The target was the bacterial ferric uptake regulation protein.

Target sequence: MKRAKKKAFSEFIAQKGLKSTRQRDIILDFFLSSSEHMSLEELYLKLRAKHPAIGYATVYRTLKLFAESGIAREIQFGDGQTRYEHVTEGEHHDHLVCTRCGAIAEFENETIEKLQDEIAAGYGFLIKTHKLELYGLCAKCRR

Starting minibinder sequence: QRERRISALELMGLLDEFTGHNEREVNELRRIVAREARSVRIGRFTYYLLEDVEAILREWRRRR

In silico complex, binder last:
Amino acid sequence: MKRAKKKAFSEFIAQKGLKSTRQRDIILDFFLSSSEHMSLEELYLKLRAKHPAIGYATVYRTLKLFAESGIAREIQFGDGQTRYEHVTEGEHHDHLVCTRCGAIAEFENETIEKLQDEIAAGYGFLIKTHKLELYGLCAKCRR
Amino acid sequence: QRERRISALELMGLLDEFTGHNEREVNELRRIVAREARSVRIGRFTYYLLEDVEAILREWRRRR
């Protein structure tokens, strides 16, 4: 799974006429092993802790390459922040987003998806994809 | 009129374009912005005032 994504990314890099670099490999390994929804700022700070030679510009460009290659999805939420998640085949998650602190909870609910299908069918639509983002206050911010 | 704010990602895109993809200059400018531009923290995220970033870029170009 990780090996297949590394191979796919390596092939994408070669197709772009770019050479493999150790710093990109370090960022890739970290990204594939880490939590799901990091911004550029968060990723950079965590990488710098173990790899201080990696510059901010390198992380930025590498994330853009991840998105172009399809191994990462850029998700822009209503708070104006873009977060990166690695794409996992066959998985789909909807999001709860705290408008005060930016906390994200993932969920998947078959009943909601069935209702979406029923609504779409009533209008003659076949759903191919959907995005569902719910904005509110997390348990901590409700106080 | 409200002051426009940009995220760290938007900042890096702006700096990358401004410098013509010069990593050394991008990193230097980012450090200057982090030190000198007004910013706000909303939740766990930092946003920079675009007007301050633009002023930093104008001064940078003037010195070059």
């Amino acid at each position: 799974m990780k090996r297949a994504k590394k191979k796919a990314f390596s092939e994408f890099i070669a197709q772009k006429g770019l050479k493999s670099t150790r710093q990109r490999d370090i960022i890739l390994d970290f990204f594939l092993s880490s939590s799901e929804h990091m911004s550029l700022e968060e990723l950079y700070l965590k990488l710098r802790a173990k790899h201080p030679a990696i510059g901010y510009a390198t992380v930025y460009r590498t994330l853009k390459l991840f998105a172009e290659s399809g191994i990462a999805r850029e998700i822009q939420f209503g708070d104006g922040q873009t977060r990166y998640e690695h794409v996992t085949e066959g998985e789909h998650h909807d999001h709860l987003v705290c408008t005060r602190c930016g906390a994200i909870a993932e969920f998947e609910n078959e009943t909601i998806e069935k209702l979406q299908d029923e609504i779409a069918a009533g209008y003659g639509f076949l759903i191919k994809t959907h995005k569902l983002e719910l904005y509110g206050l997390c348990a901590k911010c409700r106080r | 009129q409200r002051e426009r704010r940009i995220s760290a990602l938007e900042l890096m895109g702006l700096l990358d374009e401004f410098t013509g993809h010069n990593e050394r200059e991008v990193n230097e400018l980012r450090r200057i912005v982090a030190r000198e531009a007004r910013s706000v923290r909303i939740g766990r995220f930092t946003y920079y005032l675009l007007e301050d970033v633009e002023a930093i870029l104008r001064e940078w170009r003037r010195r070059r």

Every structure and binding outcome described here was computed, and none was measured.

## Step 1: S7D, E23A, N27M, F45Y

With S7D, E23A, N27M and F45Y on the binder, predicted affinity decreased relative to the starting design, which remained the incumbent. No reliable complex emerged, so only the old contacts were known. In binder helix 2, E23 had formed a salt bridge with target R61, and N27 had hydrogen-bonded to the backbone of target Y56 and A57. Binder F45 had rested against target S39, Q81 and R83, while S7 grazed Q81. Alanine and methionine side chains cannot supply those helix 2 bonds, a plausible cost, though no replacement was tested alone.

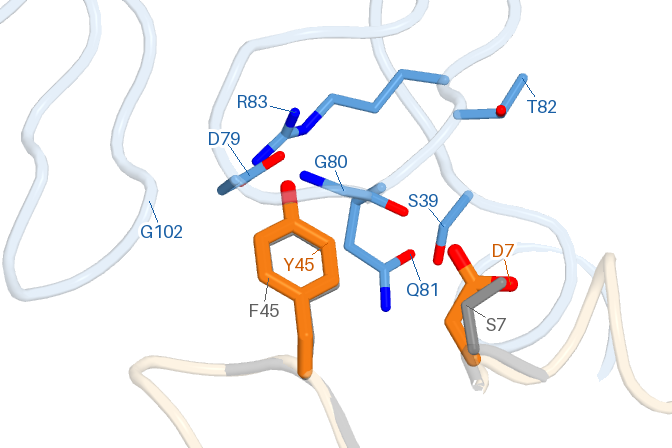
F45Y and S7D overlaid on the starting pose near target S39, Q81 and R83, with old side chains gray, new ones orange and target residues blue. These views use one predicted model apiece and draw its polar contacts as dashes; a bond that most other predictions lack is treated as absent in the text.

## Step 2: S7E, Y47N

Swapped into the incumbent, S7E and Y47N boosted predicted binding, and both were kept. In the binder's opening loop, E7 now lay against target Q81 and hydrogen-bonded to both the side chain and backbone of target T82. On binder strand 2, N47 gave up most of the tyrosine's contact with Q81. Glutamate's longer reach may have outweighed that loss.

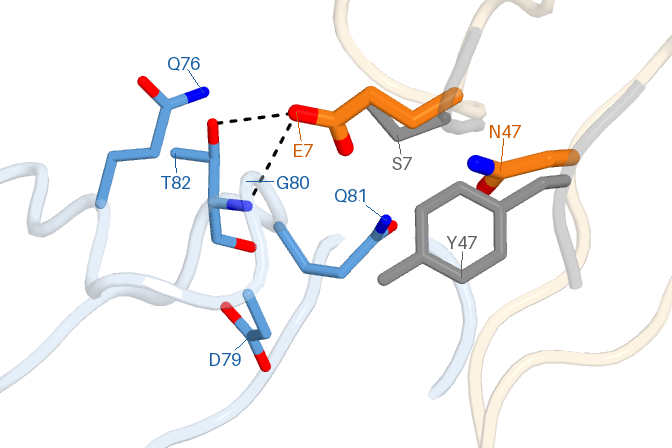
S7E and Y47N beside target Q81 and T82.

## Step 3: N27D, R30M

The N27D, R30M variant was predicted to bind far more strongly and became the incumbent. Binder N27 had been hydrogen-bonding to the backbone of target A57; D27 engaged the backbone of both Y56 and A57 and sat against target G55. A turn along helix 2, M30 leaned on target Y56 as arginine had, and binder E23 gained packing with target R61. Exposed backbone NH groups at the start of a helix, where Y56 and A57 lie, suit a carboxylate, which may explain part of the gain.

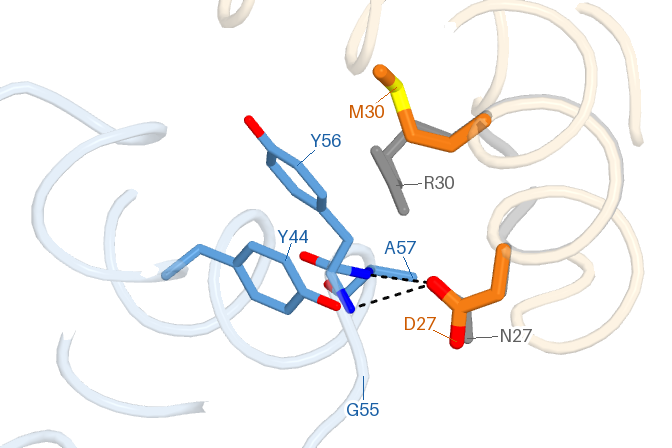
N27D and R30M with target G55, Y56 and A57.

## Step 4: E7K

The binder bearing E7K was predicted to stick far worse than the incumbent, so E7 stayed. Lysine touched target Q81 and bonded to the backbone of target G80, but the hydrogen bond to target T82 disappeared, as did the contact between binder L9 and target Y84. The new interactions apparently made a poor substitute for an acceptor facing T82.

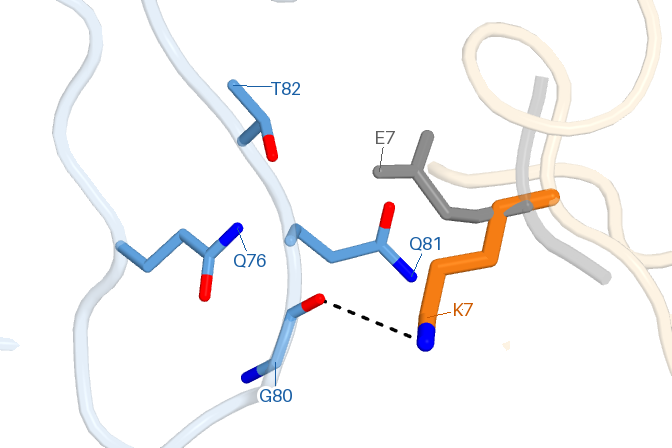
E7K near target G80, Q81 and T82.

## Step 5: R41I

With R41I on the binder, computed affinity decreased relative to the incumbent, and the replacement was dropped. On binder strand 1, R41 had formed a salt bridge with target E41, whereas isoleucine found no lasting partner. Binder N47 picked up a hydrogen bond to target Q81, seemingly too little to offset the missing charge pair.

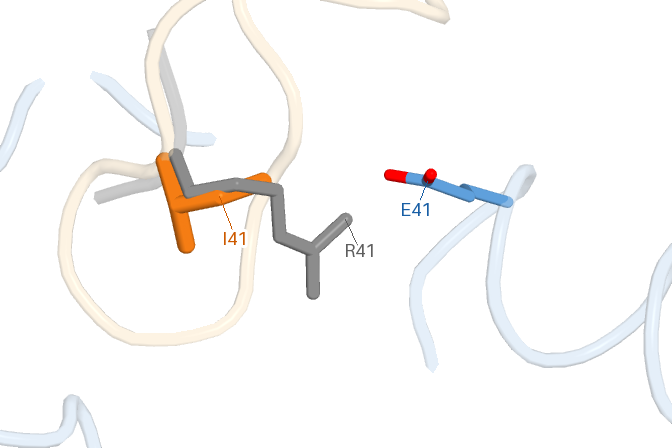
Binder R41I opposite target E41.

## Step 6: E23D

Introduced into the incumbent, E23D improved modelled binding and was carried forward. Binder D23 preserved the packing against target A57 and R61 and the salt bridge to R61, while losing a hydrogen bond to target T58. The contacts did not explain the gain, although a shorter acid has less flexibility to give up on binding.

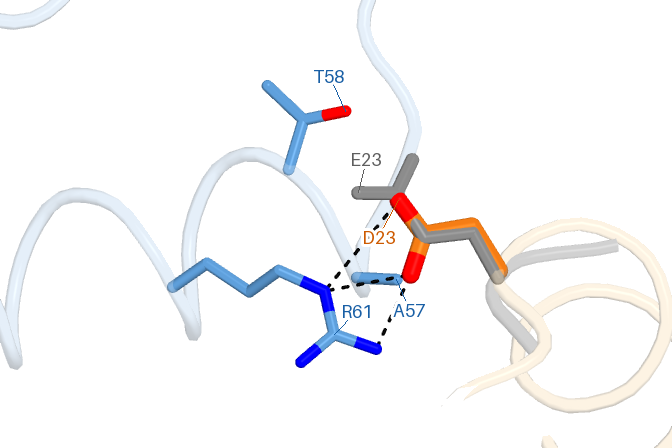
E23D with target A57, T58 and R61.

## Step 7: L9T

The L9T variant was expected to bind about as strongly as the incumbent and was not adopted. From binder helix 1, leucine had reached target L40, Y60, T82 and Y84; threonine reached only T82. Binder E7 also lost its bond to the T82 backbone, but binder E10 and N47 gained hydrogen bonds to target Q76 and Q81, respectively. Those polar gains may have balanced the lost packing.

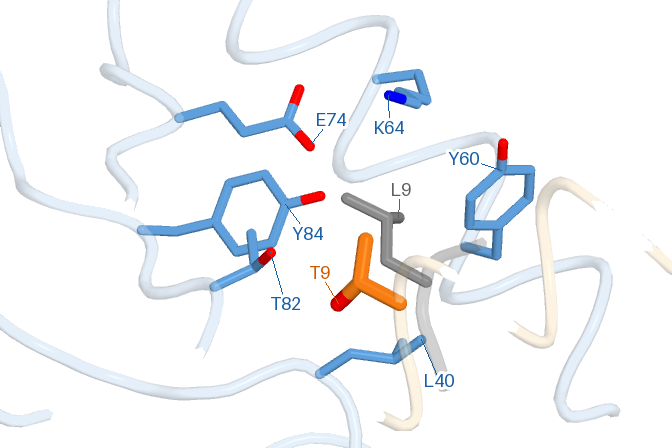
L9T among target L40, Y60, T82 and Y84.

## Step 8: M30R

The binder bearing M30R stuck worse than the incumbent in the prediction, so methionine stayed. Either side chain lay against target Y56, but with arginine, binder D27 no longer packed against target G55. This reversal suggested that methionine had contributed in step 3, perhaps by helping the nearby aspartate settle into place.

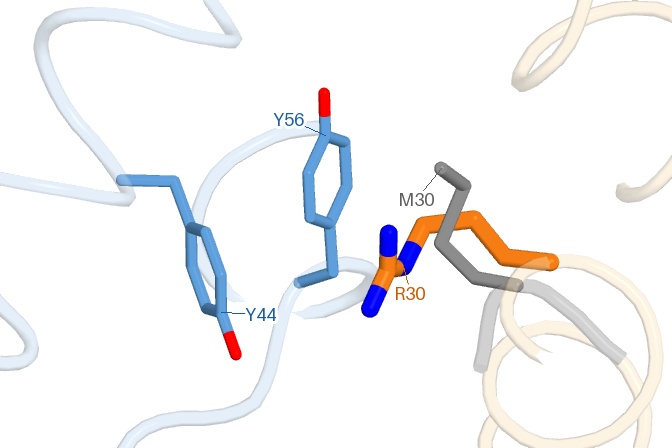
M30R beside target Y44 and Y56.

## Step 9: R5F, L9T, F45N, L57A

With R5F, L9T, F45N and L57A on the binder, predicted affinity increased, and all four entered the incumbent. On strand 2, F45 had packed against target S39, Q81 and R83. N45 instead hydrogen-bonded to target S39 and E42 while touching E42 and Q81. Binder T9 again shed most of leucine's packing, but kept target T82 and now bonded to target Y84. Binder A8 gained contact with target L40 and E41, and binder N47 bonded to Q81.

Neither binder position 5, in a loop, nor 57, in helix 3, had a steady target contact before or after. A better polar match was a reasonable explanation, but no single replacement could take the credit.

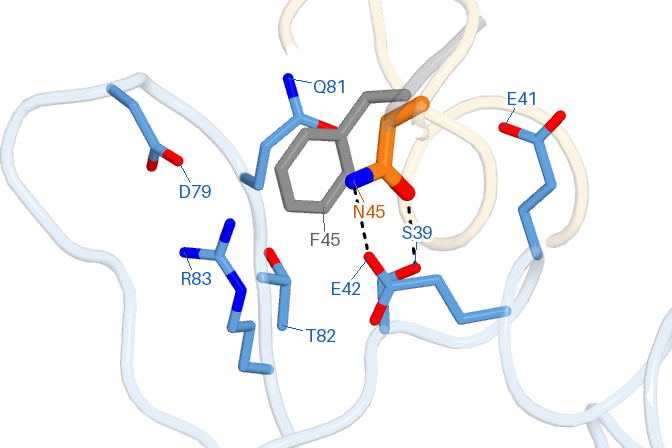
F45N with target S39, E42, Q81 and R83.

## Step 10: E7V, N22Y, R44Q, N45R

Swapped into the incumbent, E7V, N22Y, R44Q and N45R severely impaired predicted binding and were discarded. Binder V7 lost the hydrogen bond to target T82, and loop residue Q44 lost the salt bridge to target E42. Binder R45 gave up the bonds to target S39 and E42 and brought positive charge near target R83. Position 22 only brushed target R61 either way. Binder A8, T9 and N47 lost contacts too, suggesting that this polar network had loosened broadly.

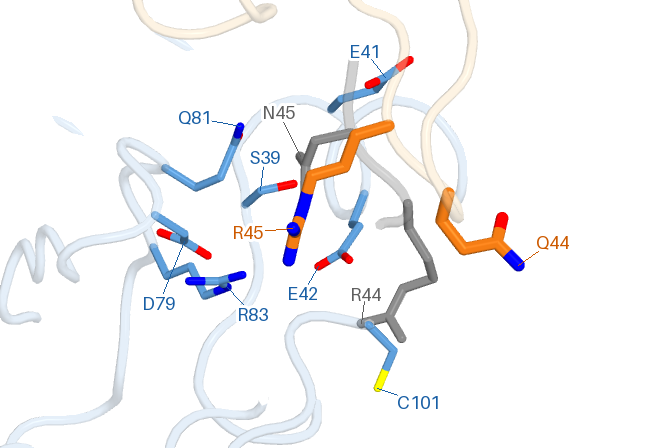
N45R and R44Q near target S39, E42 and R83.

## Step 11: D16M, R44L

The D16M, R44L variant was predicted to bind about as strongly, leaving the incumbent unchanged. In binder helix 1, D16 had touched target Y60 and paired with target R61; methionine lay across both and target A57. Binder L44 kept arginine's packing against target E42 without its salt bridge. Either the extra packing compensated, or these charge pairs contributed little.

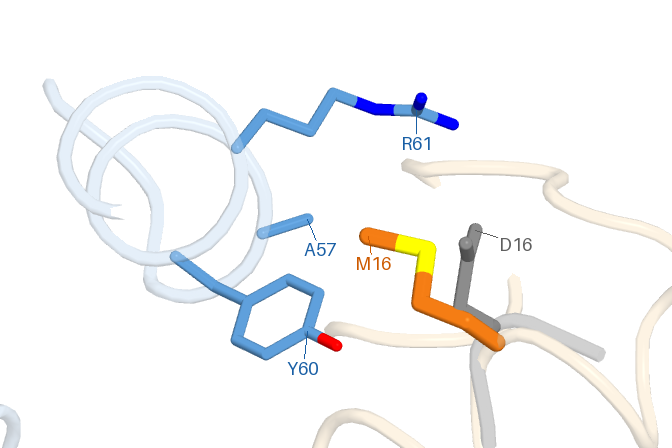
D16M with target A57, Y60 and R61.

## Step 12: M12W, V26Y, D27F, G43Y

The binder bearing M12W, V26Y, D27F and G43Y was computed to stick far worse than the incumbent and was set aside. It could not be placed on the target with confidence. Previously, M12 in binder helix 1 had nestled among target L40, Y56, A57 and Y60, binder V26 had touched A57, and loop residue G43 had skimmed target R100 and C101. Large aromatics may have overcrowded the interface, and phenylalanine could not reproduce D27's hydrogen bonds.

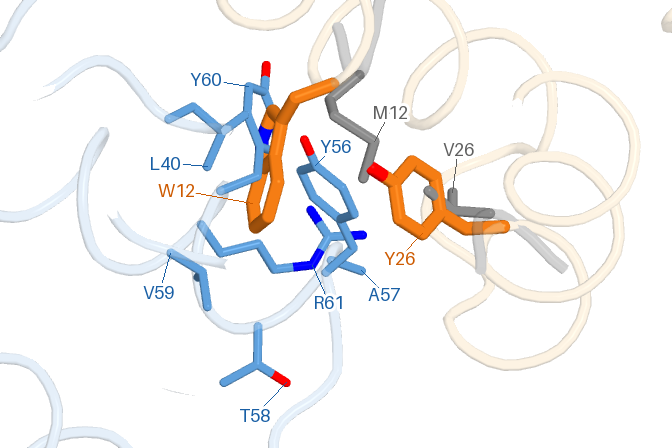
M12W and V26Y overlaid on the earlier pose near target L40, Y56, A57 and Y60.

## Step 13: E7V, M12H, D16R, D27E

With E7V, M12H, D16R and D27E on the binder, modelled affinity fell sharply, and the incumbent stood. Without a trustworthy pose, the causes could only be inferred. Valine removed the acceptor for target T82, histidine put a polar ring into M12's hydrophobic site, and arginine would have faced the like charge of target R61. Glutamate may also have been too long for D27's fit against the target backbone.

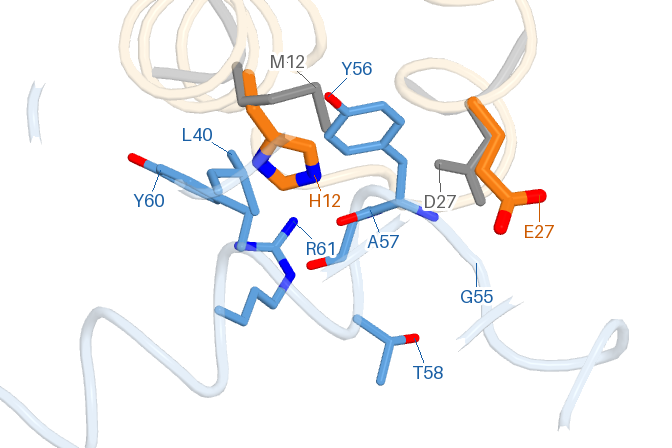
M12H and D27E overlaid on the earlier pose beside target L40, G55, Y56, A57 and Y60.

## Step 14: V26A, M30R

Placed in the incumbent, V26A and M30R left predicted binding about the same and were not retained. Binder A26 hardly reached target A57, while R30 maintained contact with target Y56. Binder D27 gained packing against A57, but binder A8 lost target E41, and binder H21 and D23 each lost an interaction with target R61.

Unlike in step 8, D27 kept its contact with target G55. Arginine's cost therefore seemed to depend on its surroundings, which now included both A26 and the step 9 replacements.

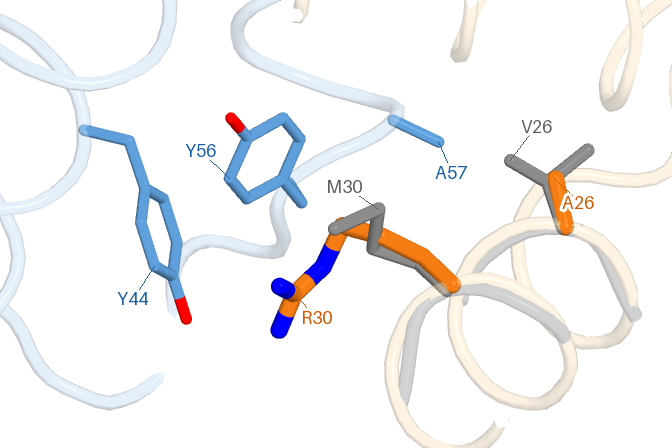
M30R and V26A near target Y56 and A57.

## Step 15: N22R, G43A

The N22R, G43A variant was expected to bind about as strongly, and neither loop replacement was kept. Binder position 22 still only grazed target R61, and A43 made glancing contacts over a wider patch than glycine had, including target D79 and R83. Binder I42 and R44 gained packing against target Q81 and C101, respectively, while binder N45 lost its bond to target E42 and its packing against Q81. These shifts apparently cancelled out.

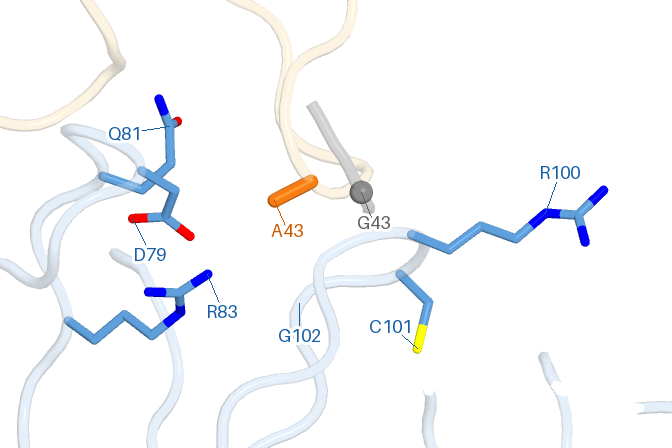
G43A among target D79, Q81, R83, R100 and C101.

## Step 16: T9L, T46K

The binder bearing T9L and T46K was predicted to stick far worse than the incumbent and was dropped. No dependable complex was obtained. Leucine would have forfeited T9's bond to target Y84, but earlier incumbents had tolerated it. Suspicion therefore fell more on strand 2, where binder T46 had held target E41 through backbone and side-chain hydrogen bonds. Lysine, despite its complementary charge, may not have fitted that geometry, though it was never tested alone.

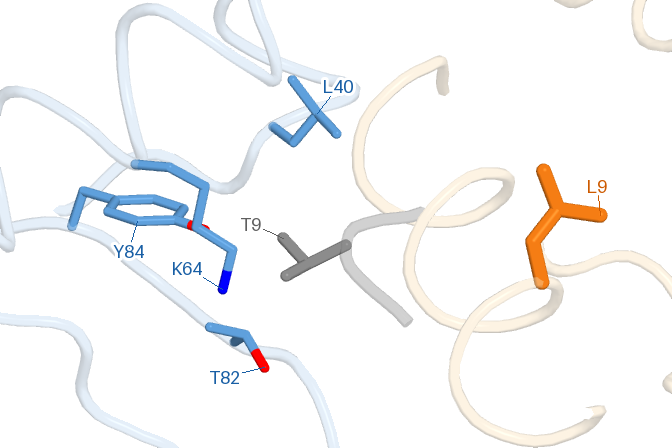
T9L overlaid on the earlier pose with target L40, T82 and Y84.

## Step 17: D27H, G43Q

With D27H and G43Q on the binder, predicted affinity decreased greatly, and the incumbent was retained. Binder Q43 went beyond glycine's faint contacts to touch target D79 and bond to the backbone of target G102. However, H27 lost all of aspartate's hold on target G55, Y56 and A57. Hydrogen bonds from binder H21 to target R61 and from binder N45 to target E42 also vanished. Losing the aspartate was the likelier cause, although the pair was not separated.

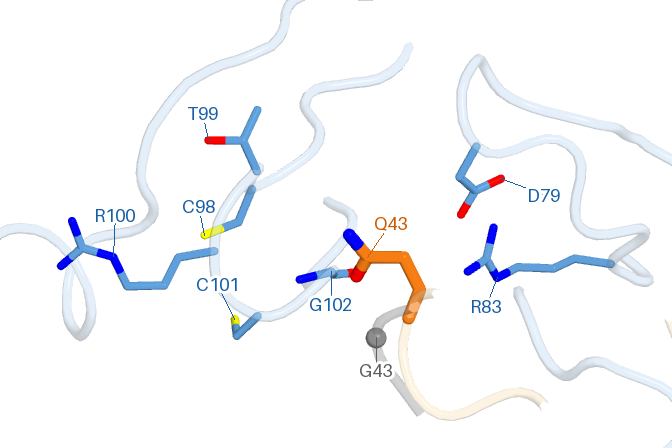
G43Q near target D79, R100, C101 and G102.

## The overall best design

The best design came from step 9 and was predicted to bind far better than the start, with a confidently modelled interface. It carried R5F, S7E, L9T, E23D, N27D, R30M, F45N, Y47N and L57A.

Final sequence: QRERFIEATELMGLLDEFTGHNDREVDELMRIVAREARSVRIGRNTNYLLEDVEAIAREWRRRR

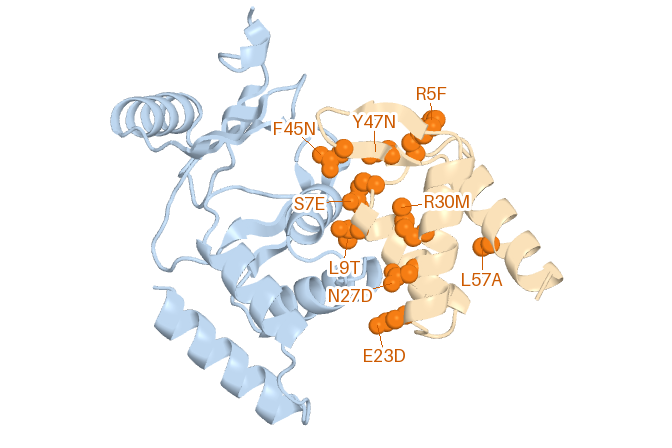
The whole final complex, with the target pale blue, the binder pale orange and side chains that differ from the start as orange spheres.

Along the target helix bearing Y56, A57, Y60 and R61, the predictions favored moderately sized hydrophobic side chains bordered by short acids. On the binder, that meant M12, V26 and M30 for packing, D27 for the exposed target backbone and D23 for target R61. Across the neighboring polar surface, they favored binder E7 at target T82, binder R41 and T46 at target E41 and, less certainly, binder N45 at target S39 and E42. Binder positions 9, 16, 22 and 44 allowed some latitude.

The predictions argued directly against lysine at binder position 7 and isoleucine at 41, and in one setting against arginine at 30. Combined replacements also suggested avoiding rings at binder positions 12, 26 and 27, and positive charge at 16, 45 and 46.